The target was a DUF3806 domain-containing protein from Burkholderiaceae.

Target sequence: MREETDQQQNDLLNGNERDFVRAVRDSIVNANPELGADPALLDRLASAYDEAKRIGLSEDGLLVKFLYLEMEVPGFYRQPVISTWLEKPGAPTDGRFKDLLDVLRKKTEDGRGDR

Starting minibinder sequence: MSDREILEEILKELREIYRELDRLSDNLNRRERIYADFISIFIEYLIDEAEELIKAIDPDDEEDAAKAIGYVIELFYGLVEFYADFLEKVRRSQ

The predicted pose of the binder on its target:
């Protein structure tokens, strides 16, 4: 019964994708135990994964980071400035997202060190 | 309104948003700071790109610049929405 309910929800994602999202969810909860009580976390991560694949993210490392970013800034990928950046015609999505992550990482490091 | 005037108005608004983010920075929680960092990244990119486009505008050949200017305008409107959403989130956390 419960396994059939899980299979029905996972019709949106195949088994490998579901396992990937669940593994990332578990990693997030291991590092942030308070999020284990968030009943919406898995659904938010699954939605983010589906959108990441739709726009053309393909590298597993970037997909993990996309999901971690959804945890940090819920709904970030729905912001028009971000979707416009990631979906720039003629530019590979993996590269556009990596560029954004590199600048975000540097800004976080500089803010910590520059203050 | 000319392309140059549009870009200069965008620059003015971006610089104002940037100053406002700096003023807010000491009162942000961790999640809000990440959000603000996102906005700052796009502000810095758009300022640099708009300044480069203003320098490159040839009044006799605006077709090539039009696509690049359109992209900047689209990003700018998306940024303004992102900033408005951020301000509402900060206001609610008070």
């Amino acid at each position: 019964m419960r396994e059939e309910t899980d299979q029905q929800q996972n019709d949106l994602l195949n088994g490998n994708e579901r396992d990937f999202v669940r593994a990332v969810r578990d990693s997030i909860v291991n590092a942030n135990p308070e999020l284990g009580a968030d009943p919406a976390l898995l659904d938010r991560l699954a939605s983010a994964y589906d959108e990441a694949k739709r726009i053309g993210l393909s590298e597993d490392g970037l997909l993990v980071k996309f999901l971690y970013l959804e945890m940090e800034v819920p709904g970030f990928y729905r912001q028009p400035v971000i979707s416009t950046w990631l979906e720039k015609p003629g530019a590979p999505t993996d590269g556009r997202f990596k560029d954004l992550l590199d600048v975000l990482r540097k800004k976080t490091e500089d803010g910590r060190g520059d203050r | 309104m000319s392309d140059r005037e549009i870009l200069e108005e965008i620059l003015k608004e971006l610089r104002e948003i940037y100053r406002e983010l700096d003023r807010l920075s000491d009162n942000l929680n961790r999640r809000e700071r990440i959000y603000a960092d996102f906005i700052s990244i796009f502000i810095e990119y758009l300022i640099d790109e708009a300044e480069e486009l203003i320098k490159a505008i040839d009044p006799d050949d605006e077709e090539d610049a039009a696509k690049a200017i359109g992209y900047v305008i689209e990003l700018f409107y998306g940024l303004v929405e992102f900033y408005a959403d951020f301000l509402e989130k900060v206001r609610r956390s008070q």

Every structure and binding effect here was computed, and none was measured.

## Step 1: Arg31

Changing the binder's Arg31 to Glu seemed to help predicted binding. On helix 2, the arginine had hydrogen-bonded to the backbone of target Glu72 and rested against Pro74. The glutamate lay against target Val73 instead, while binder Ser40 gained a hydrogen bond to target Lys107. These contacts did not clearly explain the gain. The variant became the parent, the design on which the next substitution was made.

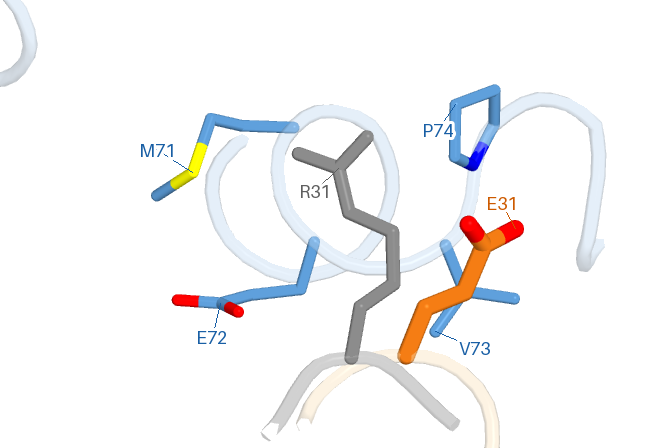
Arg31 to Glu, with the old side chain in gray, the new one in orange, and target Met71, Glu72, Val73 and Pro74 in blue. These views use one predicted model apiece and draw its polar contacts as dashes; the description keeps to bonds found in a majority of the models.

## Step 2: Tyr45

The Tyr45 to Leu variant's computed affinity appeared far lower than the parent's. The tyrosine had leaned on target Trp85, and leucine reached Leu100 and Val103 as well. Farther along helix 2, however, binder Ile34 let go of target Glu72 and Val73. Perhaps leucine could not settle among its existing neighbours without disturbing the rest of the helix. The parent stayed.

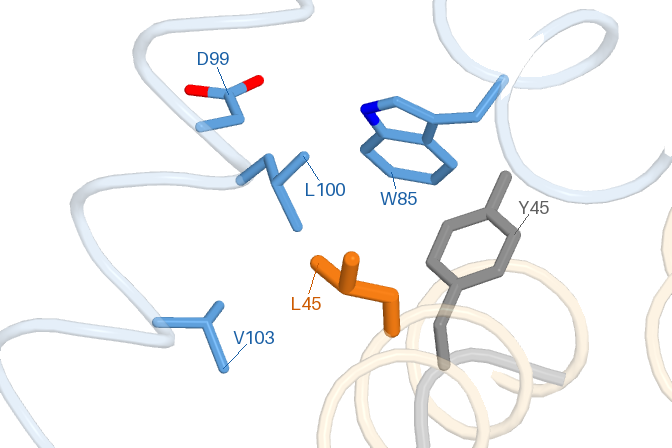
Tyr45 to Leu, beside target Trp85, Asp99, Leu100 and Val103.

## Step 3: Phe42 and Tyr45

Phe42 to Val with Tyr45 to Leu likely made a tighter binder, according to the prediction. Phe42 had touched target Val81, Ile82, Trp85 and Leu100, of which valine kept only Val81. Leu45 now met target Trp85, Asp99 and Leu100. The binder shifted, gaining hydrogen bonds from its Tyr18 to target Lys107 and from its Tyr35 to the backbone of target Pro74.

Notice that only Val42 separated this variant from the previous one. Since Phe42 and Leu45 could each reach target Leu100, we might infer that the smaller valine made room for leucine. Both substitutions joined Glu31 in the new parent.

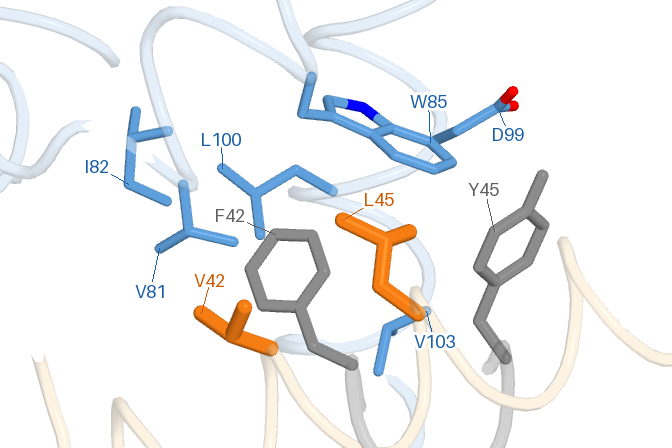
Phe42 to Val and Tyr45 to Leu, near target Val81, Ile82, Trp85 and Leu100.

## Step 4: Glu44 and Leu46

With Glu44 to Ser and Leu46 to Arg, modelled affinity fell steeply. In the parent's helix 2, Glu44 formed a salt bridge with target Lys107 and touched Val103, while Leu46 sat against target Val81. The variant could not be placed reliably on the target, so its contacts were unknown. Losing a charge pair or pushing a charge against a hydrophobic surface could each have been responsible. Neither substitution was kept.

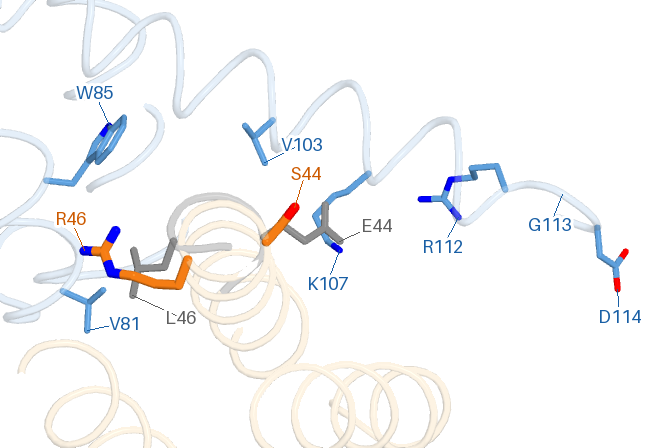
Glu44 to Ser and Leu46 to Arg, with target Val81, Trp85, Val103 and Lys107.

## Step 5: Tyr71 and Glu74

Predicted affinity went down sharply for Tyr71 to Lys with Glu74 to Gln. From helix 3, Tyr71 had hydrogen-bonded to target Arg96 and the backbone of Thr84 and Trp85, while lying against Thr84 and Lys88. Binder Glu74 had supplied another hydrogen bond to target Thr84. Neither replacement held a lasting contact, and the binder moved. The original pair probably anchored this helix, though their shares could not be separated. Both stayed in the parent.

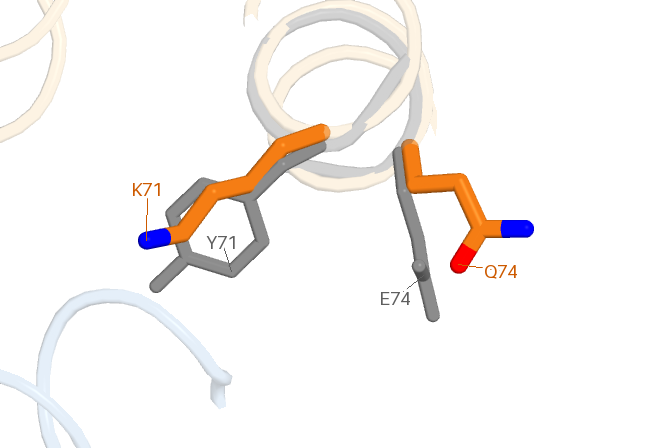
Tyr71 to Lys and Glu74 to Gln, with the old binder laid onto the new pose.

## Step 6: Asp22 and Tyr71

Changing Asp22 to Lys and Tyr71 to Trp seemed to hurt computed binding. Position 22, on helix 1, had no stable contact either way. Trp71 lay against target Thr84, Trp85, Lys88 and Arg96, but made none of tyrosine's hydrogen bonds. That suggested a larger ring could not replace a well-placed hydroxyl, although the charge reversal at 22 may also have mattered. The pair was dropped.

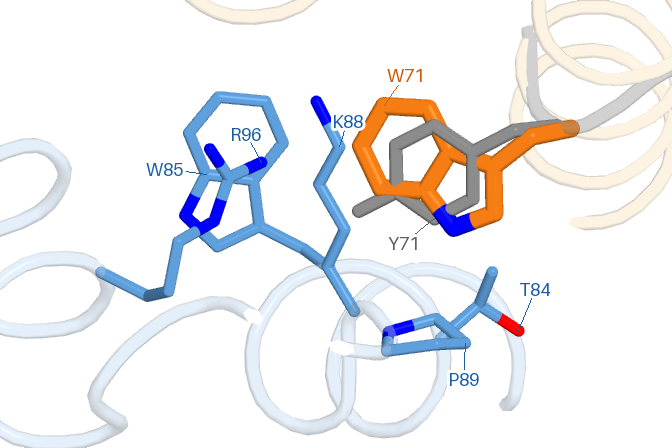
Tyr71 to Trp, among target Thr84, Trp85, Lys88 and Arg96.

## Step 7: Arg15 and Phe38

The variant carrying Arg15 to Glu and Phe38 to Val had, it seemed, much lower predicted affinity than the parent. Neither residue at 15, on helix 1, engaged the target steadily. Phe38, on helix 2, had spanned target Leu69, Val73, Phe76 and Ile82, whereas valine reached only Val73. Binder Tyr35 also lost its hold on target Val73 and Pro74. An underfilled hydrophobic patch was the likelier cause, though Val38 was not tested alone. The parent was retained.

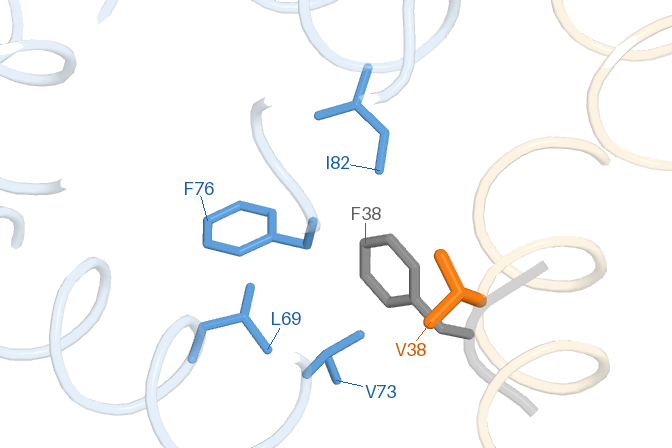
Phe38 to Val, facing target Leu69, Val73, Phe76 and Ile82.

## Step 8: Tyr18 and Gly78

Tyr18 to Gln with Gly78 to Gln likely left the binder neither tighter nor looser in the model. Position 18 lost its hydrogen bond to target Lys107, while binder Ser40 gained one. On helix 3, Gly78 had only grazed target Val81; glutamine lay against Pro80 and Val81 and hydrogen-bonded to Thr84. So added contacts brought no net predicted benefit, and neither substitution went forward.

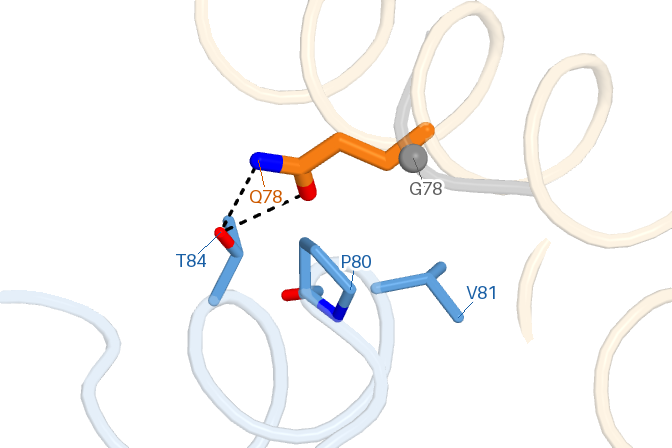
Gly78 to Gln, beside target Pro80, Val81 and Thr84.

## Step 9: Glu51 and Glu81

With Glu51 to Met and Glu81 to Gln, computed affinity stayed about where it was. Position 51, on helix 2, had no persistent contact before or after. Position 81, on helix 3, gave up only a faint touch on target Pro80. Both charges appeared dispensable, and the parent was unchanged.

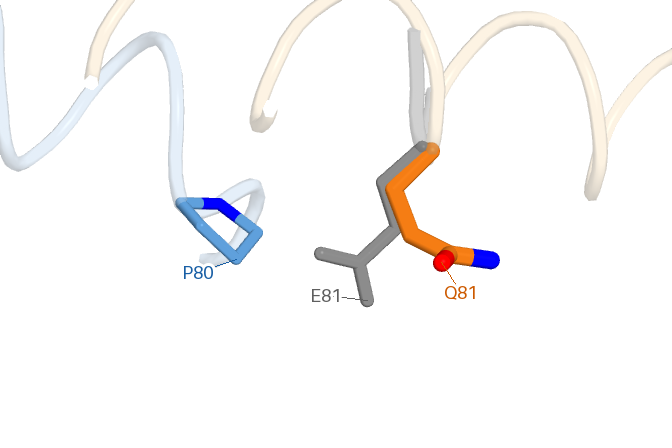
Glu81 to Gln, near target Pro80.

## Step 10: Tyr35 and Gly78

Predicted affinity went down for Tyr35 to Phe with Gly78 to Phe. Without its hydroxyl, residue 35 still met target Val73 but could not hydrogen-bond to the Pro74 backbone. Phe78 pressed against target Pro80 and Val81, while binder Leu46 lost contact with that same valine. Either the missing bond or the added bulk could have been the cost, and both substitutions were set aside.

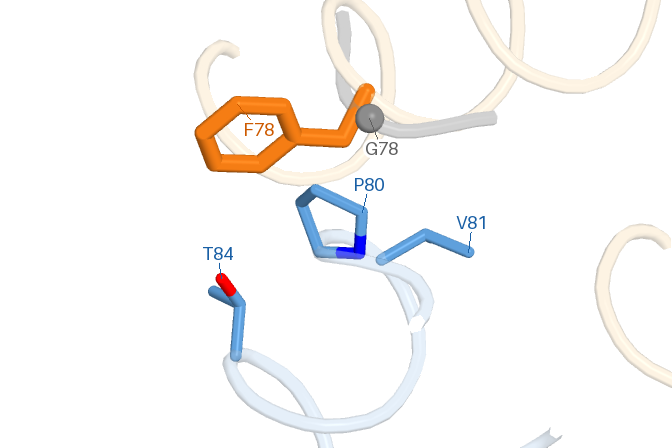
Gly78 to Phe, with target Pro80, Val81 and Thr84.

## Step 11: Asp48

The Asp48 to Gln substitution seemed to do essentially nothing to modelled binding. Both side chains, on helix 2, merely brushed target Val103, so this position probably lay too near the rim for its charge to matter. The parent kept aspartate.

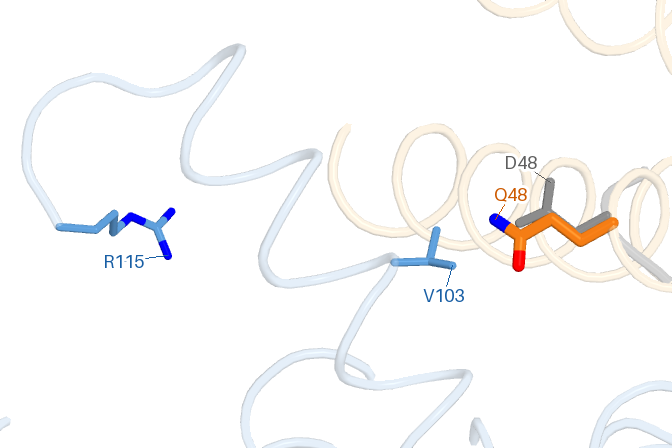
Asp48 to Gln, near target Val103 and Arg115.

## Step 12: Glu81

The Glu81 to Asn variant's predicted affinity looked about the same as the parent's. The shorter, neutral side chain lost the glancing contact with target Pro80, which again appeared to contribute little. It was not adopted.

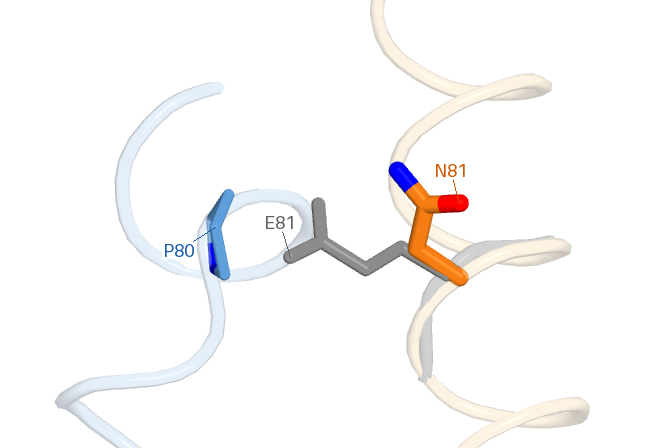
Glu81 to Asn, beside target Pro80.

## Step 13: Leu79

Leu79 to Val likely made a looser binder, by the computation. Both residues only skimmed target Val81, so the contacts did not explain it. Valine is smaller and less favorable in helices, and may have supported helix 3 less well. Leucine stayed.

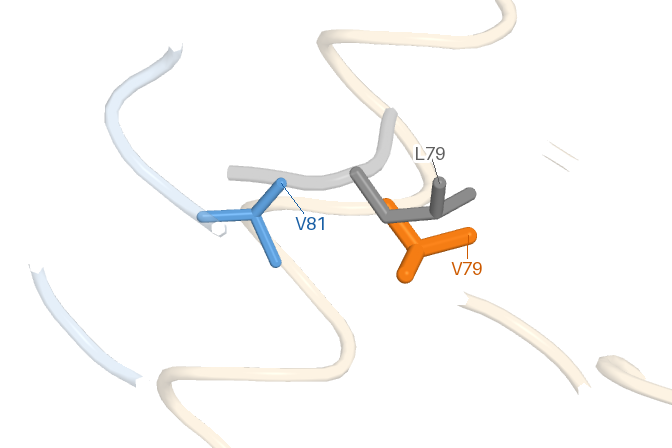
Leu79 to Val, near target Val81.

## Step 14: Tyr18

With Tyr18 to Gln alone, expected affinity held roughly level. As in step 8, the tyrosine's hydrogen bond to target Lys107 gave way to a marginal contact, while binder Ser40 bonded to that lysine and Glu44 settled against it. Those partners may have compensated. Read together, the two steps suggested that Gln78 had been roughly neutral too. The parent kept Tyr18.

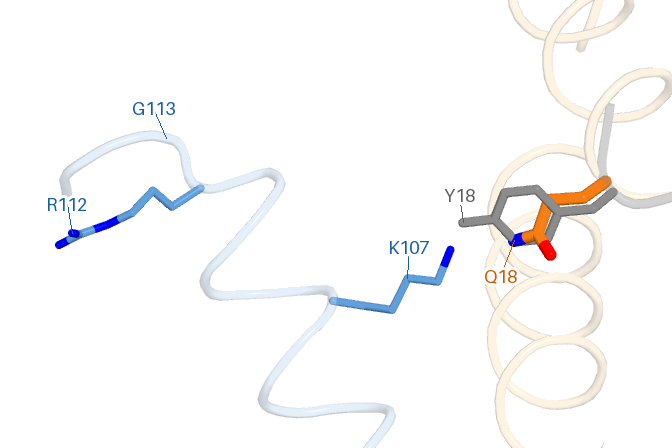
Tyr18 to Gln, with target Lys107, Arg112 and Gly113.

## Step 15: Ile34 and Phe82

Predicted affinity dropped a long way for Ile34 to Trp with Phe82 to Leu. On helix 2, tryptophan kept isoleucine's contact with target Val73 and added Glu72. On helix 3, Phe82 had rested on target Gln79, which leucine scarcely reached. Binder Tyr35 also lost its hydrogen bond, and Phe38 lost target Leu69. Crowding at 34, lost packing at 82, or both could have been to blame. Neither substitution was kept.

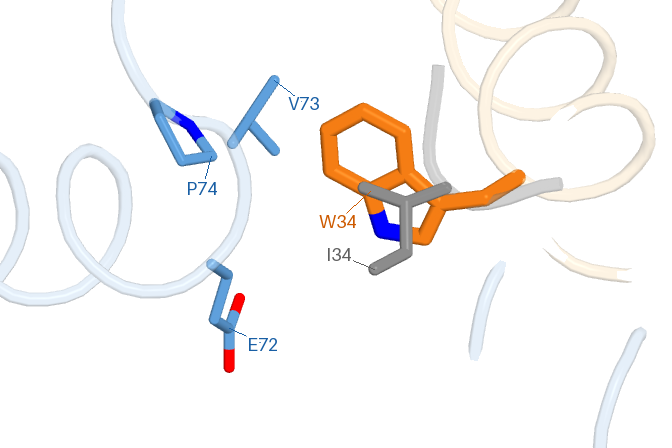
Ile34 to Trp, beside target Glu72, Val73 and Pro74.

## Step 16: Tyr35 and Glu81

Changing Tyr35 to Met and Glu81 to Ser seemed to make little difference to computed binding. Methionine preserved the packing against target Val73 without the bond to Pro74, and serine lost the light touch on target Pro80. That hydrogen bond therefore looked optional, which cast some suspicion on Phe78 back in step 10. The parent stood.

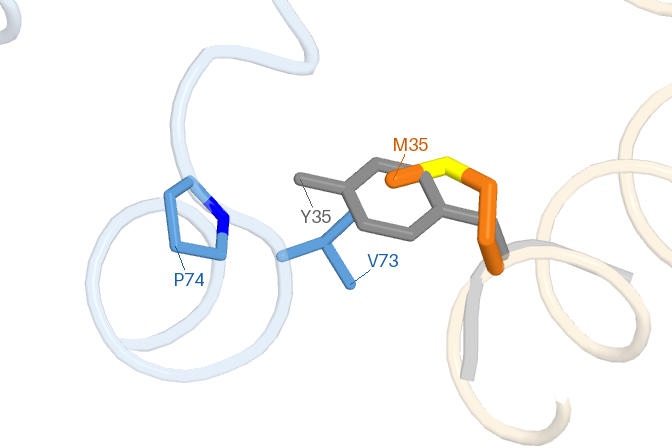
Tyr35 to Met, with target Val73 and Pro74.

## Step 17: Leu46 and Glu81

The variant with Leu46 to Ile and Glu81 to Ala appeared about equal to the parent in predicted affinity. Isoleucine drew back from target Val81 but remained hydrophobic, unlike the arginine of step 4, which may be why it was tolerated. Alanine, like every other replacement at 81, lost the faint contact with target Pro80. Neither substitution was taken up.

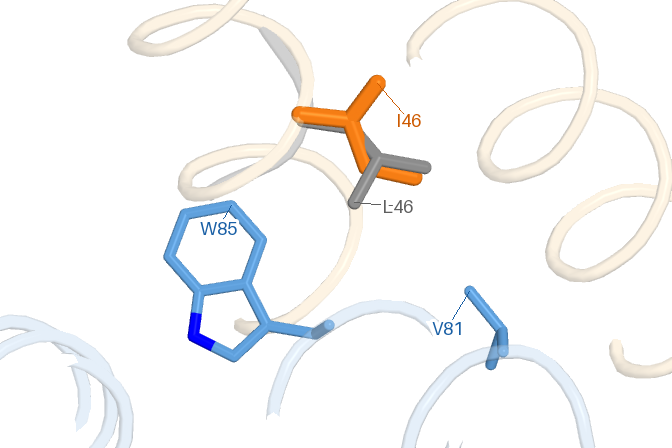
Leu46 to Ile, near target Val81 and Trp85.

## What the predictions favored

The best design overall came from step 3, carrying Arg31 to Glu, Phe42 to Val and Tyr45 to Leu. It was predicted to bind better than the start, with a confidently modelled interface.

Final sequence: MSDREILEEILKELREIYRELDRLSDNLNREERIYADFISIVIELLIDEAEELIKAIDPDDEEDAAKAIGYVIELFYGLVEFYADFLEKVRRSQ

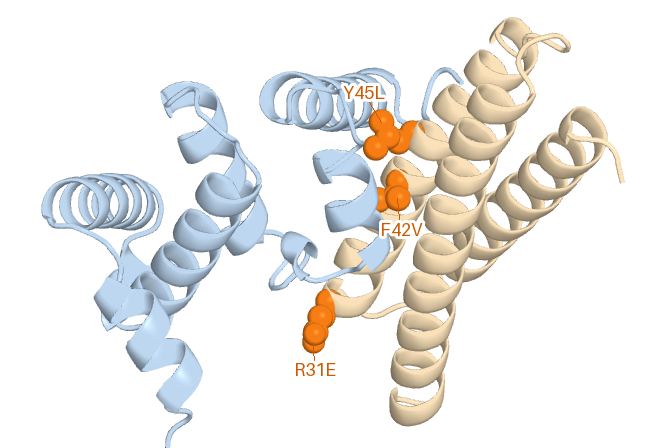
The final complex, with the target in pale blue, the binder in pale orange, and side chains that differ from the start as orange spheres.

So what did this target want? The predictions favored a fitted hydrophobic face on binder helix 2. A large ring at Phe38 covered target Leu69, Val73, Phe76 and Ile82, while Ile41 met target Val103, Leu104 and Lys107. Leu45 suited target Trp85 and Leu100 only when paired with the small Val42. Positions 35 and 46 accepted methionine and isoleucine respectively, and glutamate was preferred to arginine at 31.

Around that face, the favored design kept polar anchors. Binder Glu44 paired with target Lys107, and binder Glu49 with target Lys88 and Arg96. On helix 3, Tyr71 and Glu74 hydrogen-bonded around target Thr84, while Leu75 and Phe82 added packing. Binder positions 18, 48, 51 and 81 tolerated the replacements tried.

The predictions disfavored Leu45 alongside Phe42, and valine at 79. With less certainty, because the substitutions came in pairs, they also argued against shrinking 38 or 82, placing bulky rings at 34 or 78, putting a charge at 46, and removing the polar bonds at 44, 71 and 74.